User: How does this 94-residue minibinder sit on general secretion pathway protein I from Yersinia aldovae?

Target: MYVVNEQLIMVRNLDKKMICYWGADNILTEMKINGVRQSGEWLKGRESMANRQWYWQSKEAISHNEKIGIIIIEVREYEGDVPPCSSLMGYRVIDG

Starting binder: LSRELRDELAYLKLEEIVKTVLRWYGIEYDPDKVDESIEEEYVDGKLGLIADVIPKKNPEQSFRVYVYEEDDRLVAVVYDKKGNESEKLVLNLN

Structure prediction before any mutation:
Amino acid sequence: MYVVNEQLIMVRNLDKKMICYWGADNILTEMKINGVRQSGEWLKGRESMANRQWYWQSKEAISHNEKIGIIIIEVREYEGDVPPCSSLMGYRVIDG
Amino acid sequence: LSRELRDELAYLKLEEIVKTVLRWYGIEYDPDKVDESIEEEYVDGKLGLIADVIPKKNPEQSFRVYVYEEDDRLVAVVYDKKGNESEKLVLNLN
Repeated sequence: MYVVNEQLIMVRNLDKKMICYWGADNILTEMKINGVRQSGEWLKGRESMANRQWYWQSKEAISHNEKIGIIIIEVREYEGDVPPCSSLMGYRVIDG
Repeated sequence: LSRELRDELAYLKLEEIVKTVLRWYGIEYDPDKVDESIEEEYVDGKLGLIADVIPKKNPEQSFRVYVYEEDDRLVAVVYDKKGNESEKLVLNLN
């Protein structure tokens, strides 16, 4: 049972900023896979990470020629945080 | 990425980070005036884009946003009317 305690101690020492970044990166990957092209609206959700609830939101901005989409992810510890704990920008190429 | 798509992406990245800063602080602005103010600028040896923002409700509270790319990050620095740095924001590129 000693291994379980060591893992819990290591997890509790993780920096908030690193947790937020990993969360944003995971959400960005999901958005690239699922595609958010049909909406310019912010999608919102919650995510459990390191035994806490985090708030995320995502939007895609499509270029005028419709060949590039920029995906913006924000992760917050508290819903009203300004600025968010992390913000991540990614892109995808849009095939016709 | 083709050269055309890289140029398009570069403009989108810079435009979106400016919009992100304005959205975070709830600032209404005239986008045509912001677009007209965009210039290349060196700040502390880094070449970037700088834009002037004039809020609709409080025009006397104008500020500048300086955006540059460093490694795999987009960095936005906000300067108040007196030229003092009031905020620095980082978006990671992926």

Reply: Its first helix lies across the target's strands. Binder Leu9 and Leu12 pack against target Ile68 and Ile70, while binder Arg23 and Trp24 engage target Glu74. Near the binder's C-terminus, Asn92 and Asn94 form backbone hydrogen bonds with target Met89. All structures and binding outcomes here are computed, with no experiment behind them.

User: The first trial substitutes Val90→Pro in the binder. What happens?

Reply: Val90, in the fifth strand, has no steady target contact. Predicted affinity falls, and the variant cannot be placed reliably. The contacts don't explain why.

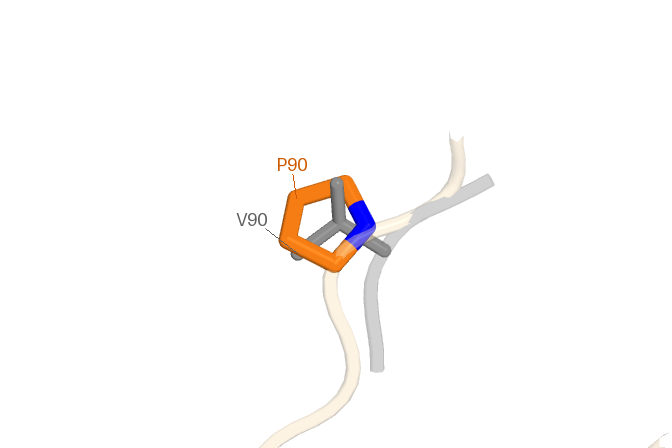
Val90→Pro, with the old side chain gray and the new orange; target residues, blue in close-ups, are too distant to appear. The close-ups each come from a single predicted structure, whose polar contacts are dashed; the text counts only contacts that most of the models share.

User: What about Leu1→Ile/Arg23→Val?

Reply: Leu1, at the N-terminus, rests on target Tyr91. Arg23 lies against target Trp42 and forms a salt bridge with target Glu74. Computed binding goes down sharply, leaving the pose uncertain. Valine cannot form that bridge, a plausible cost, though either substitution could contribute.

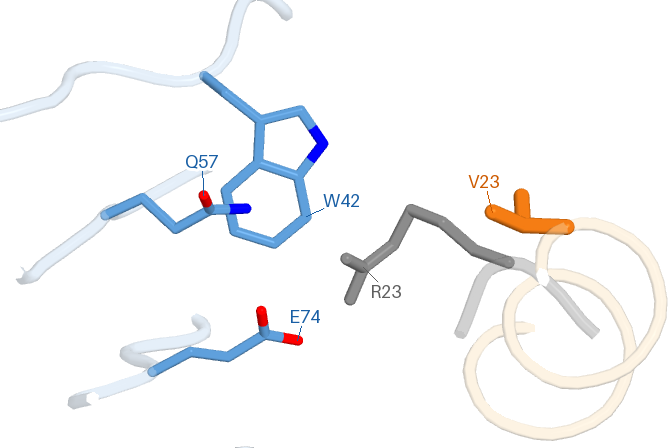
Arg23→Val on the starting pose, with target Trp42, Gln57 and Glu74.

User: And Glu8→Phe/Leu93→Glu?

Reply: Glu8, in the first helix, meets target Ser63 and Asn65; Leu93, in the tail, grazes target Met89. The pair is predicted to diminish binding greatly. No dependable pose emerges, but an aromatic ring may suit those polar neighbors poorly.

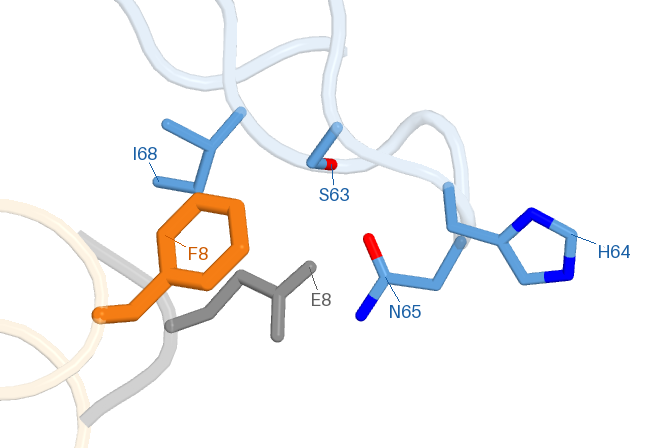
Glu8→Phe on the starting pose, with target Ser63, His64, Asn65 and Ile68.

User: How does Glu8→Pro fare?

Reply: This replaces the same glutamate beside target Ser63 and Asn65. Predicted affinity falls steeply, and the placement is unresolved. Proline removes the polar side chain and, lacking a backbone amide hydrogen, may also distort the helix.

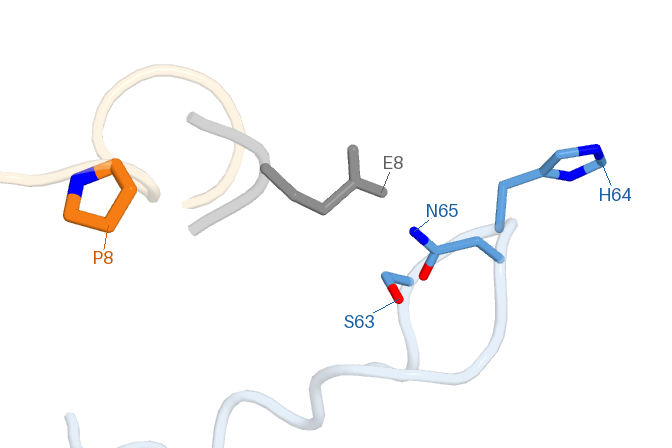
Glu8→Pro on the starting pose, with target Ser63, His64 and Asn65.

User: What does Glu8→Met/Leu12→Glu do?

Reply: Besides Glu8's polar neighbors, this involves Leu12's packing on target Ser63, Ile68 and Ile70. Computed binding goes far down, with no trustworthy pose. A charge facing the isoleucines is probably costly, though losing Glu8 may matter too.

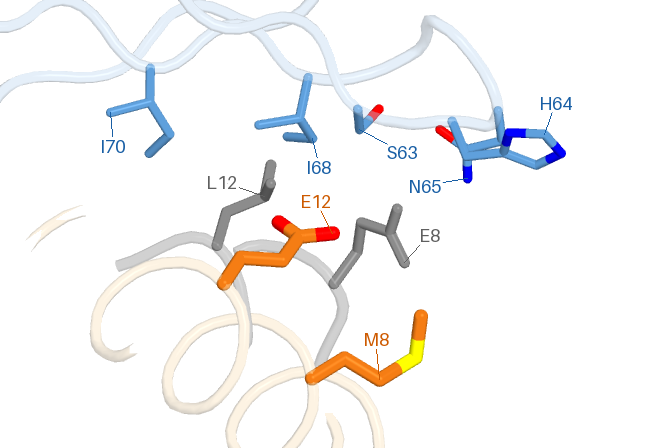
Glu8→Met/Leu12→Glu on the starting pose, with target Ser63, His64, Asn65, Ile68 and Ile70.

User: Now Leu1→Ile/Leu9→Phe/Val90→Ile/Leu91→Ser?

Reply: Leu1 touches target Tyr91, Leu9 target Ile68, Ile70 and Tyr91, and Leu91 target Ser87 and Met89; Val90 has no regular partner. The set is predicted to diminish binding, and its position is uncertain. Phenylalanine might crowd the patch and serine give up nonpolar packing, but the effects cannot be separated.

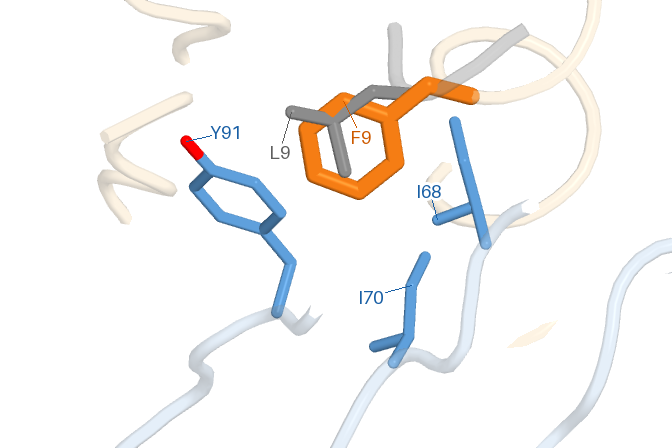
Leu9→Phe with target Ile68, Ile70 and Tyr91.

User: What about Leu1→Ser?

Reply: Leu1 packs against target Tyr91. Predicted affinity falls, without a convincing pose, so the starting design remains the incumbent. Leucine probably covers the ring better than small, polar serine.

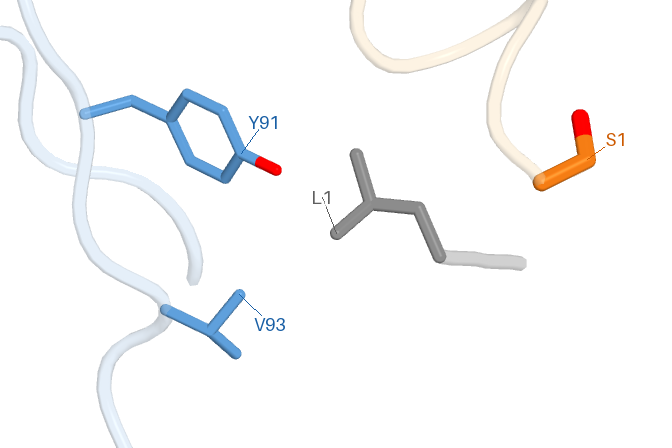
Leu1→Ser on the starting pose, with target Tyr91 and Val93.

User: And Gln61→Asn/Leu89→Met?

Reply: Neither Gln61, in a loop, nor Leu89, in the fifth strand, touches the target consistently. Computed binding goes up, and both substitutions enter the incumbent. Asn61 remains off the interface, while binder Met89 brushes target Met89. Binder Leu12 trades target Ile68 for Gly69, Trp24 trades target Ser87 for Val82, and Leu91 gains target Gly90. A subtle reseating may be responsible, though neither substitution is tested alone.

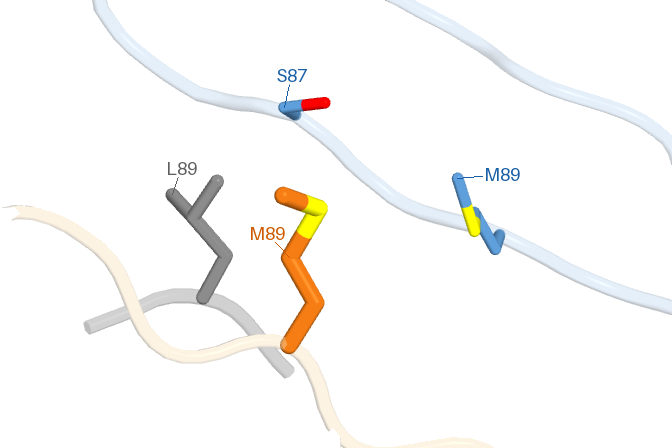
Leu89→Met, the old binder overlaid on the new pose, with target Ser87 and Met89.

User: What happens with Lys13→Ala?

Reply: Lys13, in the first helix, lies against target Ile70 and Met89. This substitution is predicted to boost binding greatly and is carried forward. Alanine touches the same pair only lightly, while binder Glu8 gains target Ser63 and Ile68, and Glu16 moves from target Ile72 to Ile70. Removing a long, charged side chain from a nonpolar patch likely lets the helix settle, and alanine also favors helices.

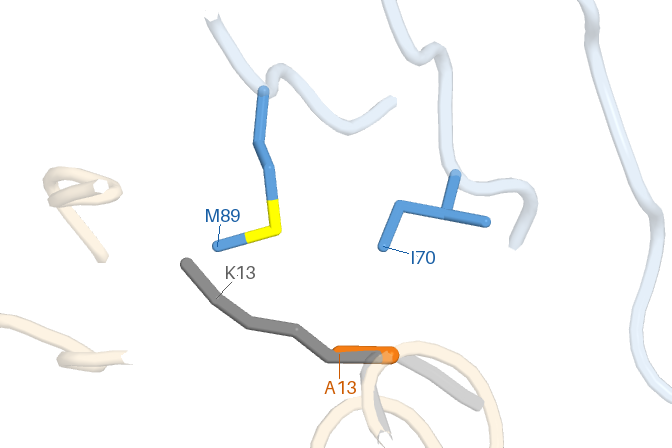
Lys13→Ala with target Ile70 and Met89.

User: How does Val90→Pro fare in this incumbent?

Reply: Val90 now skims target Met89. Predicted affinity is essentially unchanged, so the incumbent stays. Proline keeps that faint contact, while binder Leu1 gains target Ile68 and Ala76 gains target Met89. Given the first trial, proline's effect appears to depend on the surrounding sequence.

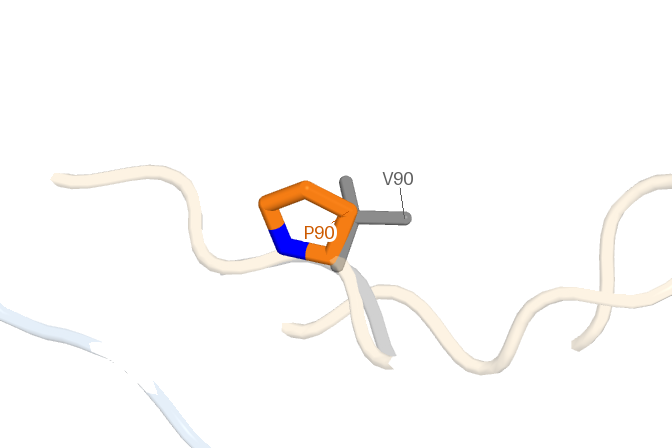
Val90→Pro, with no target residue near enough to draw.

User: And Ile17→Val/Lys19→Leu/Gly48→Arg/Val90→Pro?

Reply: In the first helix, Ile17 packs on target Met89 and Lys19 grazes target Lys59. Gly48, in the second strand, has no steady contact, and Val90 skims target Met89. Predicted affinity rises, making this the incumbent.

Pro90 packs on target Leu88 and forms a backbone hydrogen bond with target Met89. Binder Glu87 gains a hydrogen bond to target Ser87's backbone, and Glu8 one to target Asn65. Val17 and Leu19 touch the target lightly, and Arg48 has no steady partner. Better strand pairing may explain the gain, but proline alone was neutral, so the credit belongs to the combination.

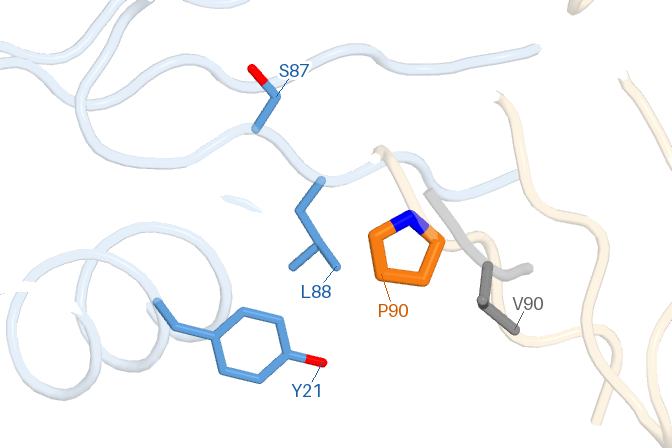
Val90→Pro with target Tyr21, Ser87 and Leu88.

User: What about Leu1→Lys/Glu8→Leu/Arg23→Leu/Leu93→Ile?

Reply: Leu1 rests on target Tyr91, Glu8 hydrogen-bonds to target Asn65, and Leu93's backbone bonds to target Tyr91. Arg23 engages target Trp42, Gln57 and Glu74, near the like-charged target Lys44. Computed binding goes down heavily, and no reliable pose remains. Leucines cannot supply the polar side-chain bonds at 8 and 23, a likely part of the loss.

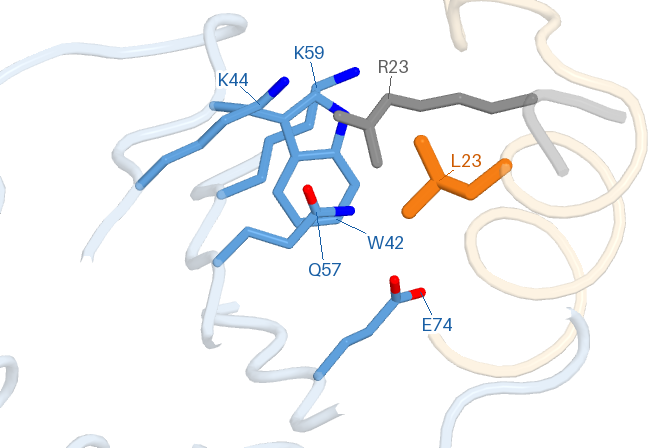
Arg23→Leu with target Trp42, Lys44, Gln57, Lys59 and Glu74.

User: And Arg23→Lys/Leu93→Ala?

Reply: Arg23 has its hydrogen bond to target Gln57 and salt bridge to target Glu74, and Leu93 its backbone bond to target Tyr91. Predicted affinity falls sharply. Lys23 retains only the packing on target Trp42, while Ala93 touches target Tyr91 without the bond. Positive charge alone seems insufficient: arginine's longer, forked side chain can span partners that lysine misses. The tail substitution may share the blame.

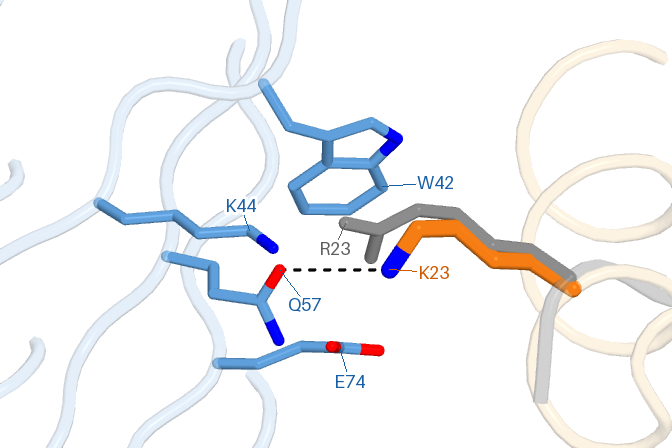
Arg23→Lys with target Trp42, Lys44, Gln57 and Glu74.

User: What does Tyr25→Trp/Glu87→Leu/Leu91→Asn/Asn92→Ile do?

Reply: Tyr25, in the first helix, brushes target Val82. In the fifth strand, Glu87 hydrogen-bonds to target Ser87, Leu91 packs on target Ile70, Met89, Gly90 and Tyr91, and Asn92 grazes target Met89 and Tyr91. Together the substitutions are predicted to diminish binding.

Trp25 packs on target Val82 and Ile92 on target Met89. However, Leu87 loses the hydrogen bonds, Asn91 keeps only slight contact, and Pro90's backbone bond disappears. Loosening the strand probably outweighs the added packing.

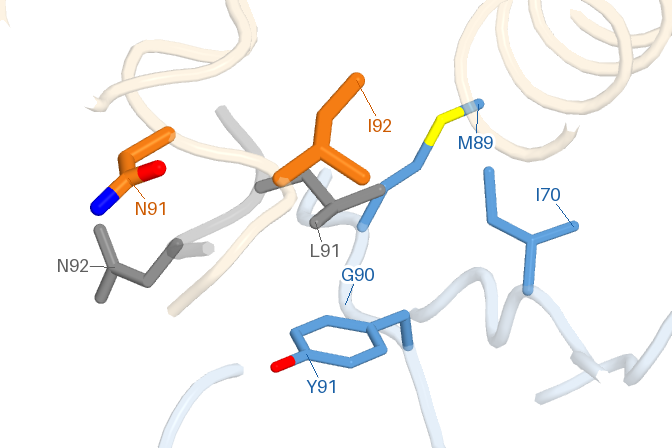
Leu91→Asn/Asn92→Ile with target Ile70, Met89, Gly90 and Tyr91.

User: How about Trp24→Met/Tyr42→Arg?

Reply: Trp24, in the first helix, hydrogen-bonds to target Glu74 and covers target Val82, Pro83 and Pro84. Tyr42, in the first strand, has no lasting target contact. Computed binding goes down. Met24 keeps only target Val82, and Arg42 stays off the interface. Methionine lacks tryptophan's broad ring and hydrogen-bond donor, the likelier cause, though it is not isolated.

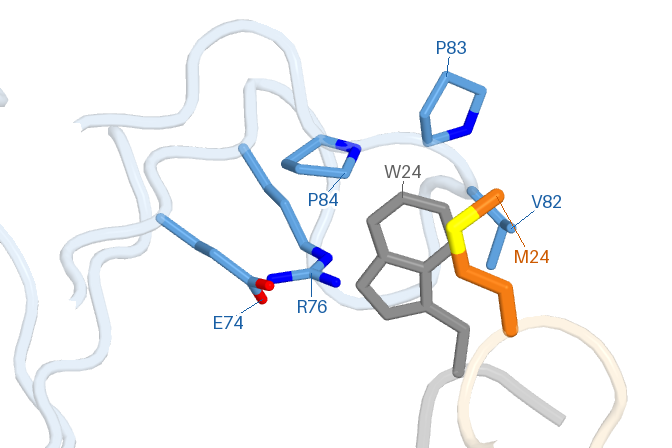
Trp24→Met with target Glu74, Arg76, Val82, Pro83 and Pro84.

User: And Val17→Ser/Pro90→Ser?

Reply: Val17 lightly touches target Ile72 and Met89; Pro90 packs on target Leu88 and pairs with target Met89's backbone. Predicted affinity falls. Ser17 has no steady contact, and Ser90 merely brushes target Met89, without the backbone bond. Lost nonpolar contact and a more flexible strand could both contribute.

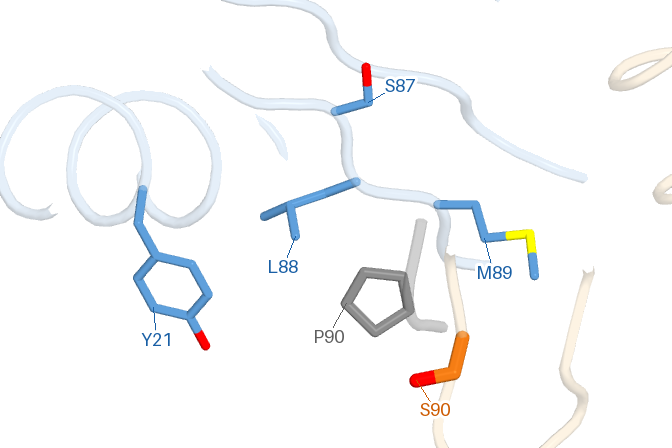
Pro90→Ser with target Tyr21, Ser87, Leu88 and Met89.

User: Which design comes out best?

Reply: The incumbent carrying Lys13→Ala/Ile17→Val/Lys19→Leu/Gly48→Arg/Gln61→Asn/Leu89→Met/Val90→Pro. Its predicted affinity is far above the start's, and its interface is modelled with confidence.

Final binder: LSRELRDELAYLALEEVVLTVLRWYGIEYDPDKVDESIEEEYVDGKLRLIADVIPKKNPENSFRVYVYEEDDRLVAVVYDKKGNESEKMPLNLN

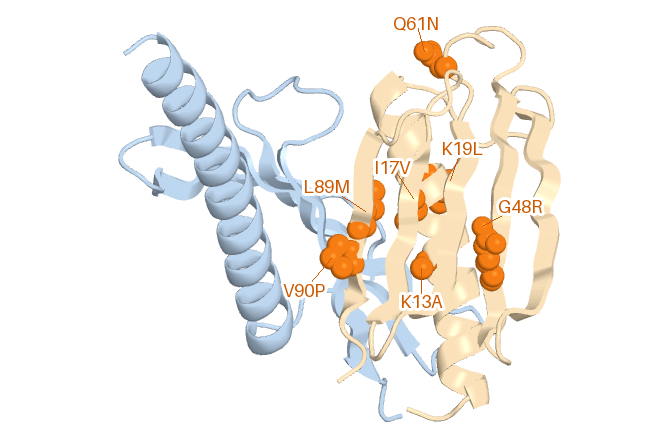
The final complex, with the target pale blue, the binder pale orange and side chains differing from the start as orange spheres.

User: What does this target want from a binder?

Reply: The predictions favor nonpolar cover for the patch formed by target Ile68, Ile70, Met89 and Tyr91. Binder leucines 1, 9, 12 and 91 supply it, with a small alanine at 13, the clearest single improvement.

Around that patch, they favor specific polar partners: binder Glu8 for target Asn65, Arg23 for target Gln57 and Glu74, and Glu87 for target Ser87. Binder Trp24 both bonds to target Glu74 and covers the target's proline-containing loop. Binder Pro90 pairs with target Met89's backbone, but is favored only alongside other substitutions.

They argue against charged or polar side chains facing the nonpolar patch, proline at binder position 8, and replacing Glu8, Arg23 or Trp24, even with lysine for arginine. Most of these warnings come from combined substitutions, so the overall pattern is firmer than the verdict on any one residue.